Student: The target is the mRNA interferase YafO from Gammaproteobacteria: MEVKVFTSSLIRDTMPDSELANLVSEFREYKKSGNAPLLFGRDASYNRPDAVLKADMHHIHLRGNEKWTLKIVQFRRLSNLHLIYCRGFMNPNAYLLIAVIDRAHERARNINFMLDMAEIAENFRSKV

The starting binder is a nanobody: EVQLVESGGGVVQPGGSLRLSCAASGFPFGSVAMSWVRQAPGKGPEWVSSILGRGGSTLYADSVKGRFTISRDNSKNTLYLQMNSLRPEDTALYYCAKETFSPTPKPAYSSQGTLVTVSS

The predicted pose of the binder on its target:
């Protein structure tokens, strides 16, 4: 199945073009093959609040300054730098990269920030 | 059809203030993230600020933090940028932009926008 990767205005505005292009390429290959590259750690859904869960919001821990190697199972690769993404509603092979956030655990506790991210995801999913 | 019309630019001395407006139509404005982007003469586009649909989250480029305030009035379908403590390096053509999901073709910016000139 072909994996289609979209980017939000937020991620394009806040990330250098070359870094975003690399992230898109690595994300596409990761979802296509199931093999996590060194850049990608734990990939998990957000479980609350309910609006965030219903928006199919997920995050991938990005390596950043972490020292993990490919010998560490993906689930155990943890960081405070996260890629927020969601899937399409009608097209489950489509993905939207929403934002890369630092201090991610602190930001995930900010309900208004998370609901704003979920709104971006819902706008995408209403069309895809 | 999506339309975005900027206004409020002008010539101001350093330290002055301006308020830019962006009138929006053709989409559900209150649920769509909006941004200000500027382009100085001879330079590429530079992101300035974004505001998310509910108006609860705002983001700023480091170069404007503390001086600029983005806001929106969803009842008037209007986006604002309050620019205080203006500096000569803020001189640029300012555009508003709505959220898009790439690789969907992004509408090219027109030659419009609103010009801000900061000079002594």
């Amino acid at each position: 199945m072909e994996v289609k990767v979209f980017t939000s205005s937020l991620i394009r505005d806040t990330m250098p073009d070359s870094e975003l292009a690399n992230l898109v390429s690595e994300f596409r290959e990761y979802k296509k093959s199931g093999n996590a590259p060194l850049l990608f750690g734990r990939d998990a859904s957000y479980n609350r609040p309910d609006a965030v869960l219903k928006a199919d919001m997920h995050h991938i821990h990005l390596r950043g300054n972490e020292k993990w190697t490919l010998k560490i199972v993906q689930f155990r690769r943890l960081s405070n730098l996260h890629l927020i993404y969601c899937r399409g509603f009608m097209n489950p092979n489509a993905y939207l990269l929403i934002a890369v956030i630092d201090r991610a655990h602190e930001r995930a506790r900010n309900i208004n920030f998370m609901l704003d991210m979920a709104e971006i995801a819902e706008n995408f999913r209403s069309k895809v | 059809e999506v339309q975005l019309v900027e206004s409020g630019g002008g010539v101001v001395q350093p330290g002055g203030s301006l308020r830019l407006s962006c009138a929006a139509s053709g989409f559900p404005f209150g649920s769509v993230a909006m941004s200000w982007v500027r382009q100085a003469p001879g330079k590429g586009p530079e992101w300035v600020s974004s505001i998310l649909g509910r108006g609860g989250s705002t983001l700023y480029a480091d170069s404007v933090k503390g001086r600029f305030t983005i806001s929106r009035d969803n009842s008037k379908n209007t986006l604002y940028l309050q620019m205080n403590s203006l500096r000569p390096e803020d001189t640029a053509l300012y555009y508003c932009a709505k959220e898009t999901f790439s690789p969907t073709p992004k509408p090219a910016y027109s030659s419009q926008g609103t010009l801000v000139t900061v000079s002594s």

Where do they meet?

Tutor: Numbering sequentially along each chain, with no antibody scheme, binder residues 100 to 103 run beside target residues 6 to 12. The binder's Phe101 nestles among the target's Ser8, Leu96, Ile120, Asn123 and Phe124, while binder residues 52 to 57 face a target helix carrying Asp116 and Glu119. All the structures and binding effects we discuss are computed, not measured.

Student: Each mutant builds on the best design so far, the reference. Do threonines in place of Pro28, Ser31 and Ser57, with glycine in place of Lys106, weaken or strengthen association?

Tutor: They are predicted to strengthen it, so this becomes the reference. Thr31 keeps a backbone hydrogen bond to target Asn123 and adds packing against target Glu119, while Thr57 retains serine's bonds to target Asp116. Positions 28 and 106 make no lasting contact. Binder Leu52 gains target Ile120, and binder Arg54 loses its backbone bond to Glu119. No single substitution can take the credit.

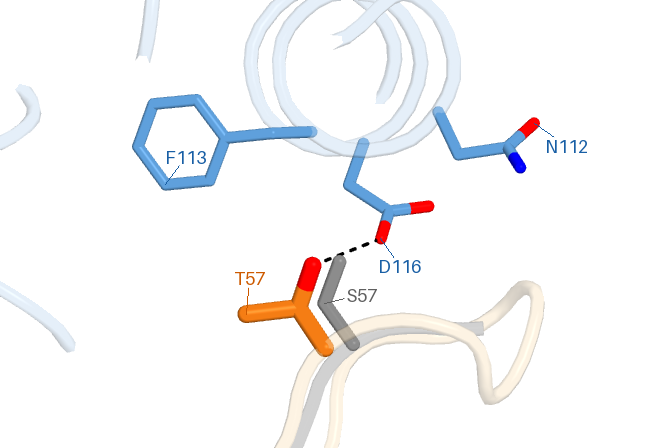
Threonine (orange) in place of Ser57 (gray), with target Asn112, Phe113 and Asp116 in blue. In every panel, a dashed line is a polar contact in that particular model; some don't hold up in repeat predictions, and the text doesn't count them.

Student: Is complex formation favoured or disfavoured by serine in place of Phe101?

Tutor: Strongly disfavoured, in the prediction. The ring touches five target residues, whereas the mutant has no reliable placement. A small polar side chain probably leaves that largely hydrophobic pocket empty.

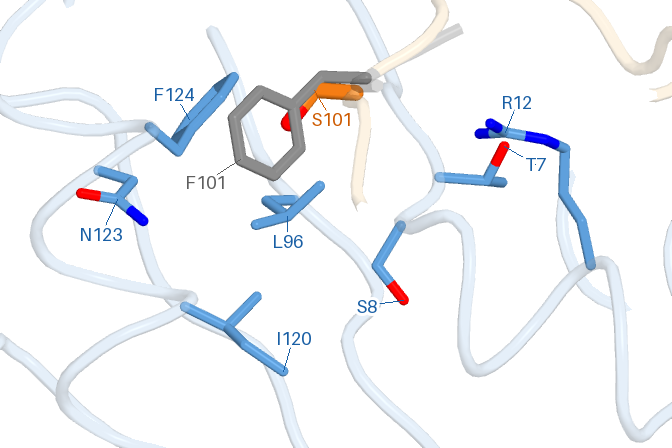
Serine in place of Phe101, near target Leu96, Ile120 and Phe124.

Student: Is binding preserved with leucine in place of Phe101?

Tutor: No, predicted binding falls sharply, and again the binder's position is uncertain. Hydrophobicity alone seems insufficient: the pocket may need phenylalanine's reach and flat face.

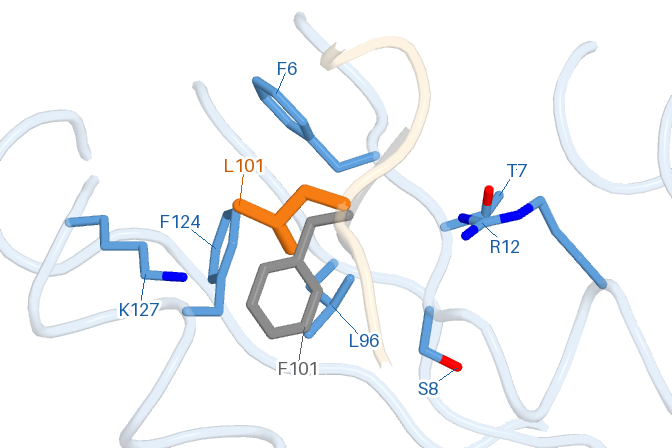
Leucine in place of Phe101, near target Ser8, Leu96 and Phe124.

Student: Does lysine in place of Gly53 weaken or strengthen association?

Tutor: It greatly weakens the modelled association, leaving no dependable pose. Glycine only grazes target Glu119. Lysine would complement that charge, but the loop may lack room for it or need glycine's backbone freedom.

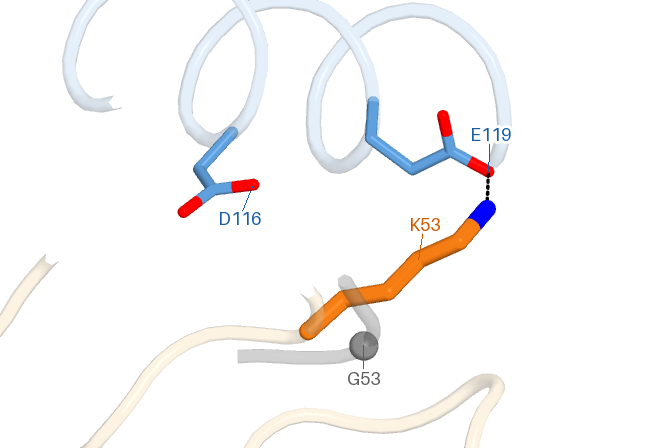
Lysine in place of Gly53, beside target Asp116 and Glu119.

Student: Is complex formation favoured by tyrosines in place of Arg54 and Phe101, threonine in place of Ser102 and phenylalanine in place of Thr104?

Tutor: It is computed to be heavily disfavoured, with no trustworthy new contacts. In the reference, Arg54 forms a salt bridge with target Glu119, Ser102 pairs with target Thr7's backbone, and Thr104 brushes target Phe6. Losing the bridge or pushing a hydroxyl into Phe101's pocket could hurt, but the effects can't be separated.

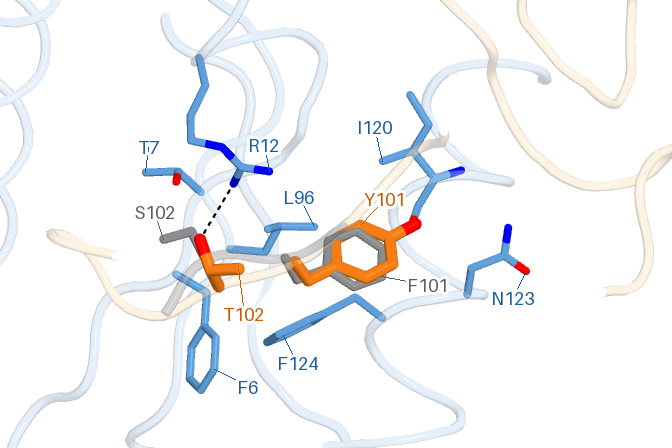
Tyrosine in place of Phe101 and threonine in place of Ser102, near target Thr7, Leu96 and Phe124.

Student: Does binding survive tyrosine in place of Arg54 with arginine in place of Leu59?

Tutor: It is expected to drop steeply, and no clear pose emerges. Tyrosine can't form the salt bridge, and a charged side chain replaces the leucine resting on target Leu10. Either could be responsible.

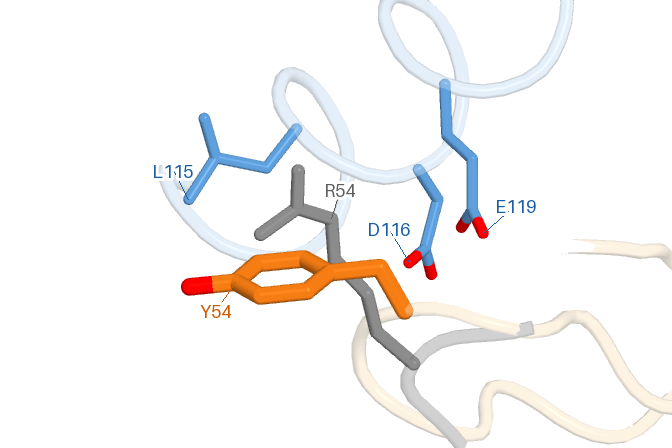
Tyrosine in place of Arg54, near target Leu115, Asp116 and Glu119.

Student: What about serine in place of Val32, histidine in place of Ser35, asparagine in place of Glu99 and leucine in place of Thr104: weaker or stronger?

Tutor: Far weaker by prediction, with the arrangement unresolved. Ser35 and Glu99 hydrogen-bond to target Asp13 and Asn123 respectively in the reference, while Val32 and Thr104 hardly reach the target. Disturbing those bonds is one possible cause.

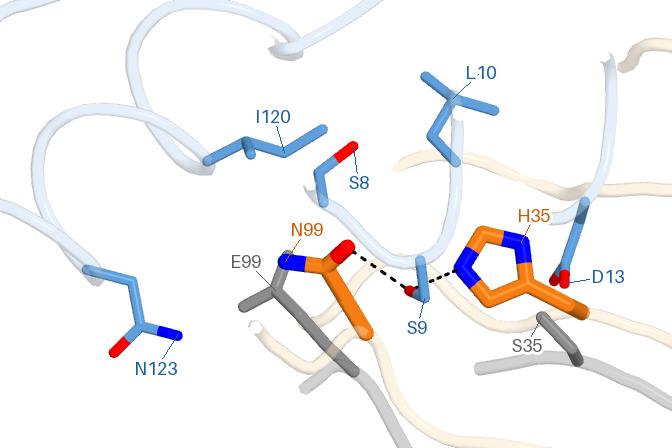
Asparagine in place of Glu99 and histidine in place of Ser35, near target Asp13, Ile120 and Asn123.

Student: Does arginine in place of Thr100 favour or disfavour the complex?

Tutor: It strongly disfavours the predicted complex, and the binder can't be placed with confidence. Threonine bonds to target Ser9 and Arg12 through both backbone and hydroxyl. Arginine may crowd that spot and repel Arg12.

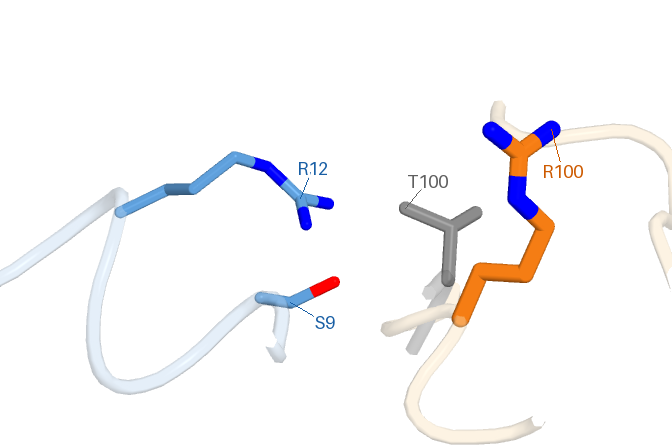
Arginine in place of Thr100, laid onto the reference pose beside target Ser9 and Arg12.

Student: Is binding preserved with lysine in place of Thr100?

Tutor: No, computed binding is much reduced. The backbone still bonds to target Ser9 and Arg12, but the hydroxyl's bonds and the backbone-to-backbone pairing with Ser9 disappear. Binder Glu99 also switches from target Asn123 to Ser9, apparently without compensating.

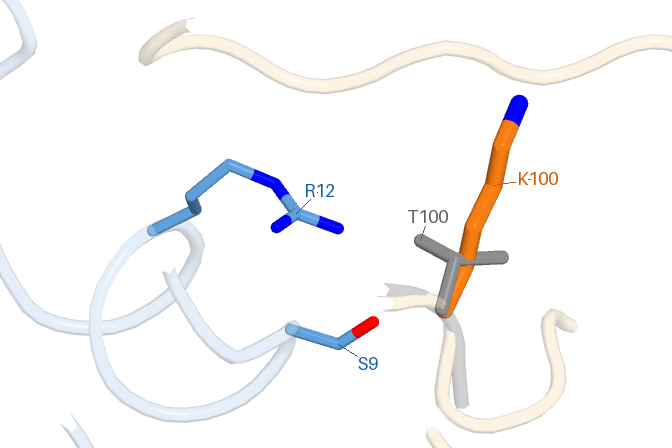
Lysine in place of Thr100, beside target Ser9 and Arg12.

Student: Do tryptophan in place of Leu52 and serine in place of Gly56 weaken or strengthen association?

Tutor: They weaken it greatly in the model. Tryptophan keeps leucine's contacts with target Asp116 and Ile120 and adds target Leu10 and Met117, while position 56 still just skims Asp116. However, binder Ser35 and Glu99 lose their hydrogen bonds, and binder Phe101 loses Ile120. The bulkier ring may gain its contacts by displacing better ones.

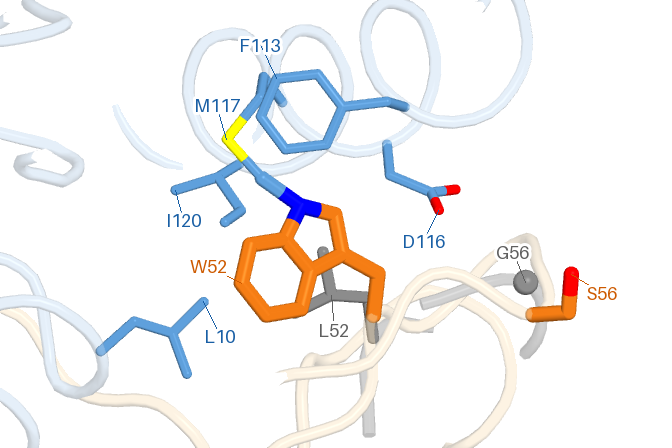
Tryptophan in place of Leu52 and serine in place of Gly56, near target Leu10, Asp116, Met117 and Ile120.

Student: Is the complex favoured by asparagine in place of Gly56 and aspartate in place of Thr57?

Tutor: It is predicted to be strongly disfavoured. Asn56 reaches target Asn112 and Asp57 touches target Phe113, but threonine's hydrogen bonds to target Asp116 vanish. Two negative charges now sit close together, and their repulsion probably contributes.

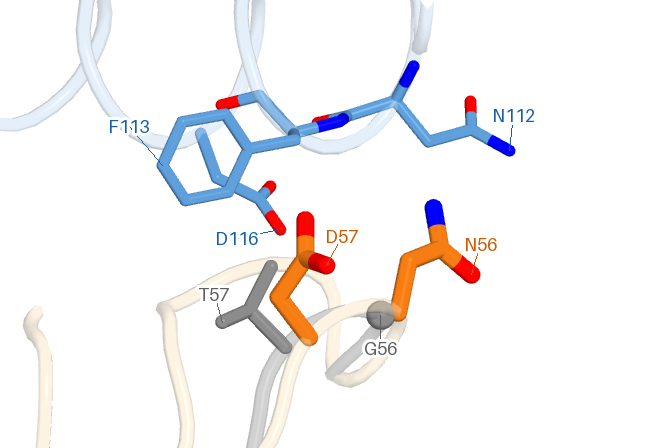
Aspartate in place of Thr57 and asparagine in place of Gly56, near target Asn112, Phe113 and Asp116.

Student: Does binding hold with alanine in place of Thr100?

Tutor: No, modelled binding is reduced, though less than with arginine or lysine. Alanine loses the hydroxyl's bonds and the backbone pairing with target Ser9. Binder Arg54 gains contacts, including a salt bridge to target Asp116, which may soften the loss.

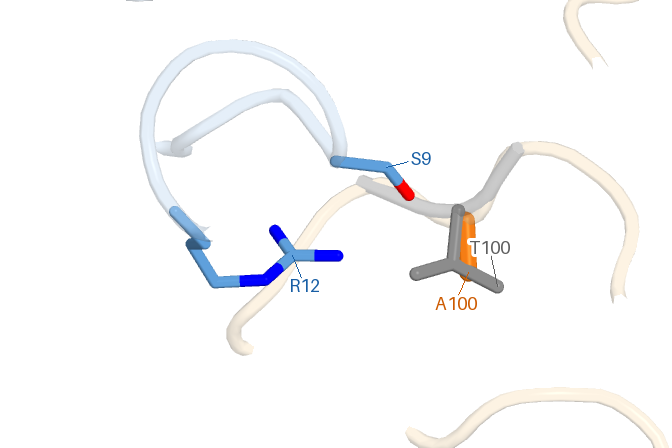
Alanine in place of Thr100, beside target Ser9 and Arg12.

Student: And does glutamate in place of Thr100 weaken or strengthen association?

Tutor: It weakens predicted association severely. The backbone bonds survive, but the side-chain bonds to target Ser9 and Arg12 go, and no salt bridge replaces them. All four replacements lack threonine's short, hydroxyl-bearing side chain, which suggests that is what matters.

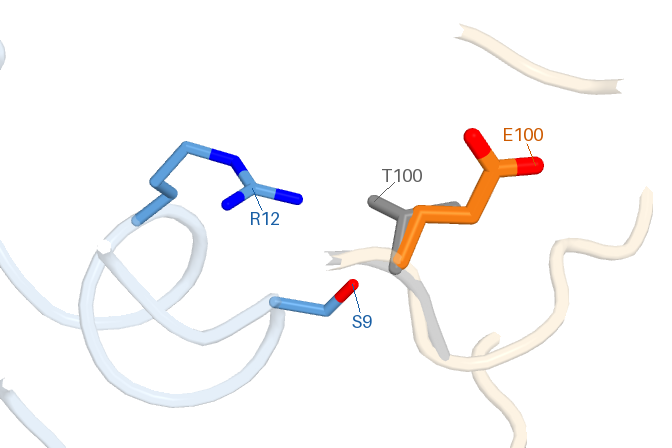
Glutamate in place of Thr100, beside target Ser9 and Arg12.

Student: Is complex formation favoured or disfavoured by glutamine in place of Gly55?

Tutor: Favoured, by prediction, and this mutant becomes the reference. Glycine has no stable contact, whereas glutamine lies against target Asn112, Leu115 and Asp116 and bonds to Asp116 through its backbone. Binder Arg54 and Gly56 gain backbone bonds to target Glu119 and Asp116 respectively, although binder Leu52 leaves target Ile120. A long, neutral, polar side chain seems to settle the loop onto this acidic helix.

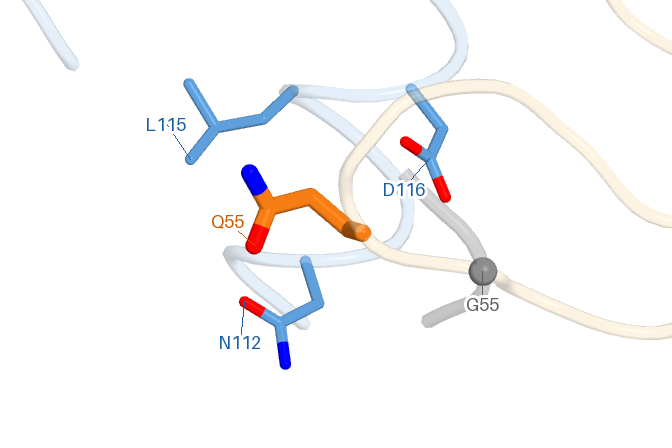
Glutamine in place of Gly55, with the old binder laid onto the new pose, near target Asn112, Leu115 and Asp116.

Student: Is binding preserved with serine back in place of Thr57?

Tutor: Yes, predicted binding is essentially unchanged, and the reference keeps threonine. Serine makes the same hydrogen bonds to target Asp116 and also touches target Phe113. The shared hydroxyl appears to matter more than threonine's methyl group.

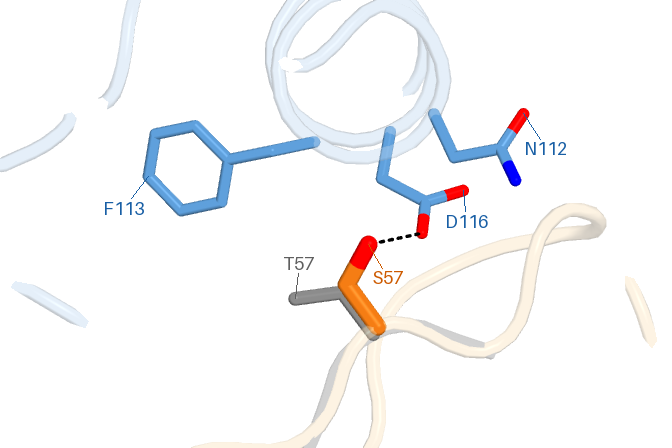
Serine in place of Thr57, near target Asn112, Phe113 and Asp116.

Student: Do serine in place of Gln55 and arginine in place of Gly56 weaken or strengthen association?

Tutor: The computed association is far weaker. Serine loses glutamine's contacts, and arginine merely grazes target Asp116, without glycine's backbone bond. Binder Arg54 also loses its packing and backbone bond to target Glu119. Adding positive charge apparently can't replace a close fit.

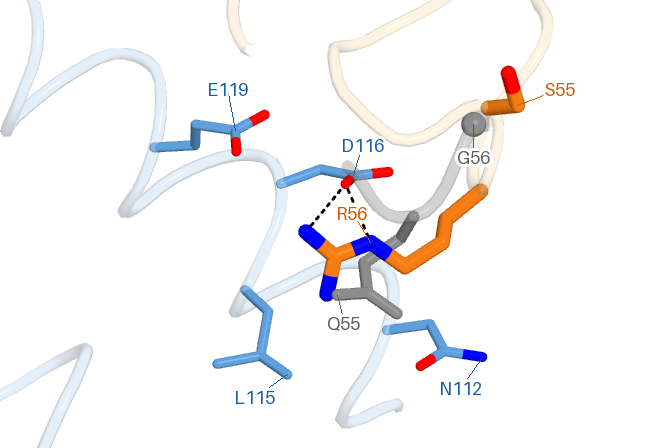
Serine in place of Gln55 and arginine in place of Gly56, with the old binder laid onto the new pose, near target Asp116 and Glu119.

Student: Do leucine in place of Gly53 and threonine in place of Ser102 favour the complex?

Tutor: They are predicted to disfavour it heavily, leaving no credible pose. Leucine may crowd the spot where glycine brushes target Asp116 and Glu119, or threonine's branch may disturb Ser102's contacts with target Thr7 and Arg12. Neither is tested alone.

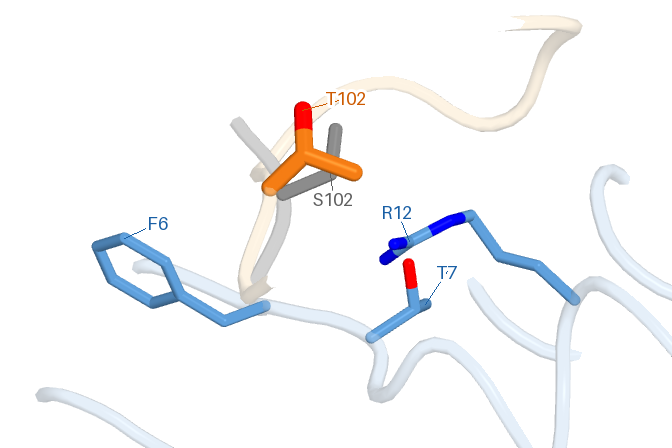
Threonine in place of Ser102, near target Phe6, Thr7 and Arg12.

Student: Is binding preserved with threonine in place of Pro105 and lysine back in place of Gly106?

Tutor: Preserved and improved, in the prediction, making this the reference. Neither old residue holds a contact, but Thr105 rests on target Leu20 and Val24, and Lys106 lightly touches target Arg12 and Asp17. Binder Ser102 and Thr104 gain backbone bonds to target Thr7, and binder Tyr109 bonds to target Asp13 as binder Ser35 lets go. Removing proline may let the loop reshape, though either substitution could contribute.

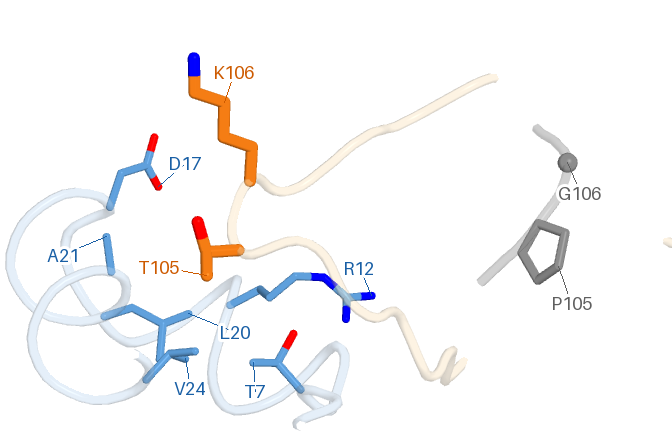
Threonine in place of Pro105 and lysine in place of Gly106, with the old binder laid onto the new pose, near target Arg12, Asp17, Leu20 and Val24.

Student: Which design is best overall?

Tutor: That one, predicted to bind far better than the start. It carries Thr28, Thr31, Gln55, Thr57 and Thr105, with Lys106 restored: EVQLVESGGGVVQPGGSLRLSCAASGFTFGTVAMSWVRQAPGKGPEWVSSILGRQGTTLYADSVKGRFTISRDNSKNTLYLQMNSLRPEDTALYYCAKETFSPTTKPAYSSQGTLVTVSS

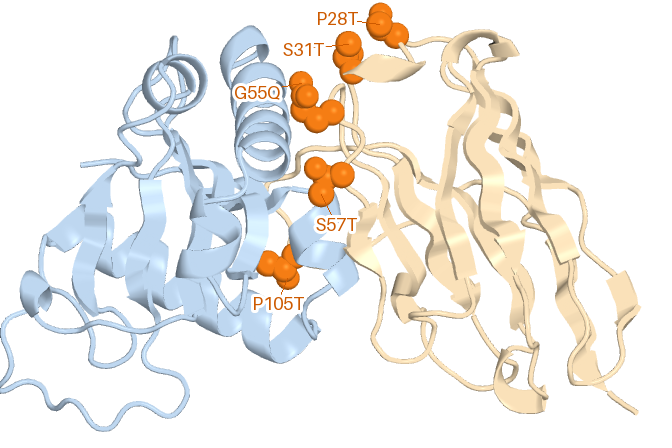
The final complex, with the target pale blue, the binder pale orange and side chains that differ from the start as orange spheres.

Student: So what does this target want from a binder?

Tutor: The predictions favour phenylalanine at 101 for the pocket around target Leu96, Ile120 and Phe124, and threonine at 100 for target Ser9 and Arg12. Along the acidic helix, they favour glutamine at 55 and a small hydroxyl side chain at 57. Combined substitutions give less certain support to leucine at 52, arginine at 54, glycine at 56, and threonine at 105 with lysine at 106. The predictions argue against bulky residues at 53, a negative charge beside target Asp116, and extra packing that costs existing hydrogen bonds.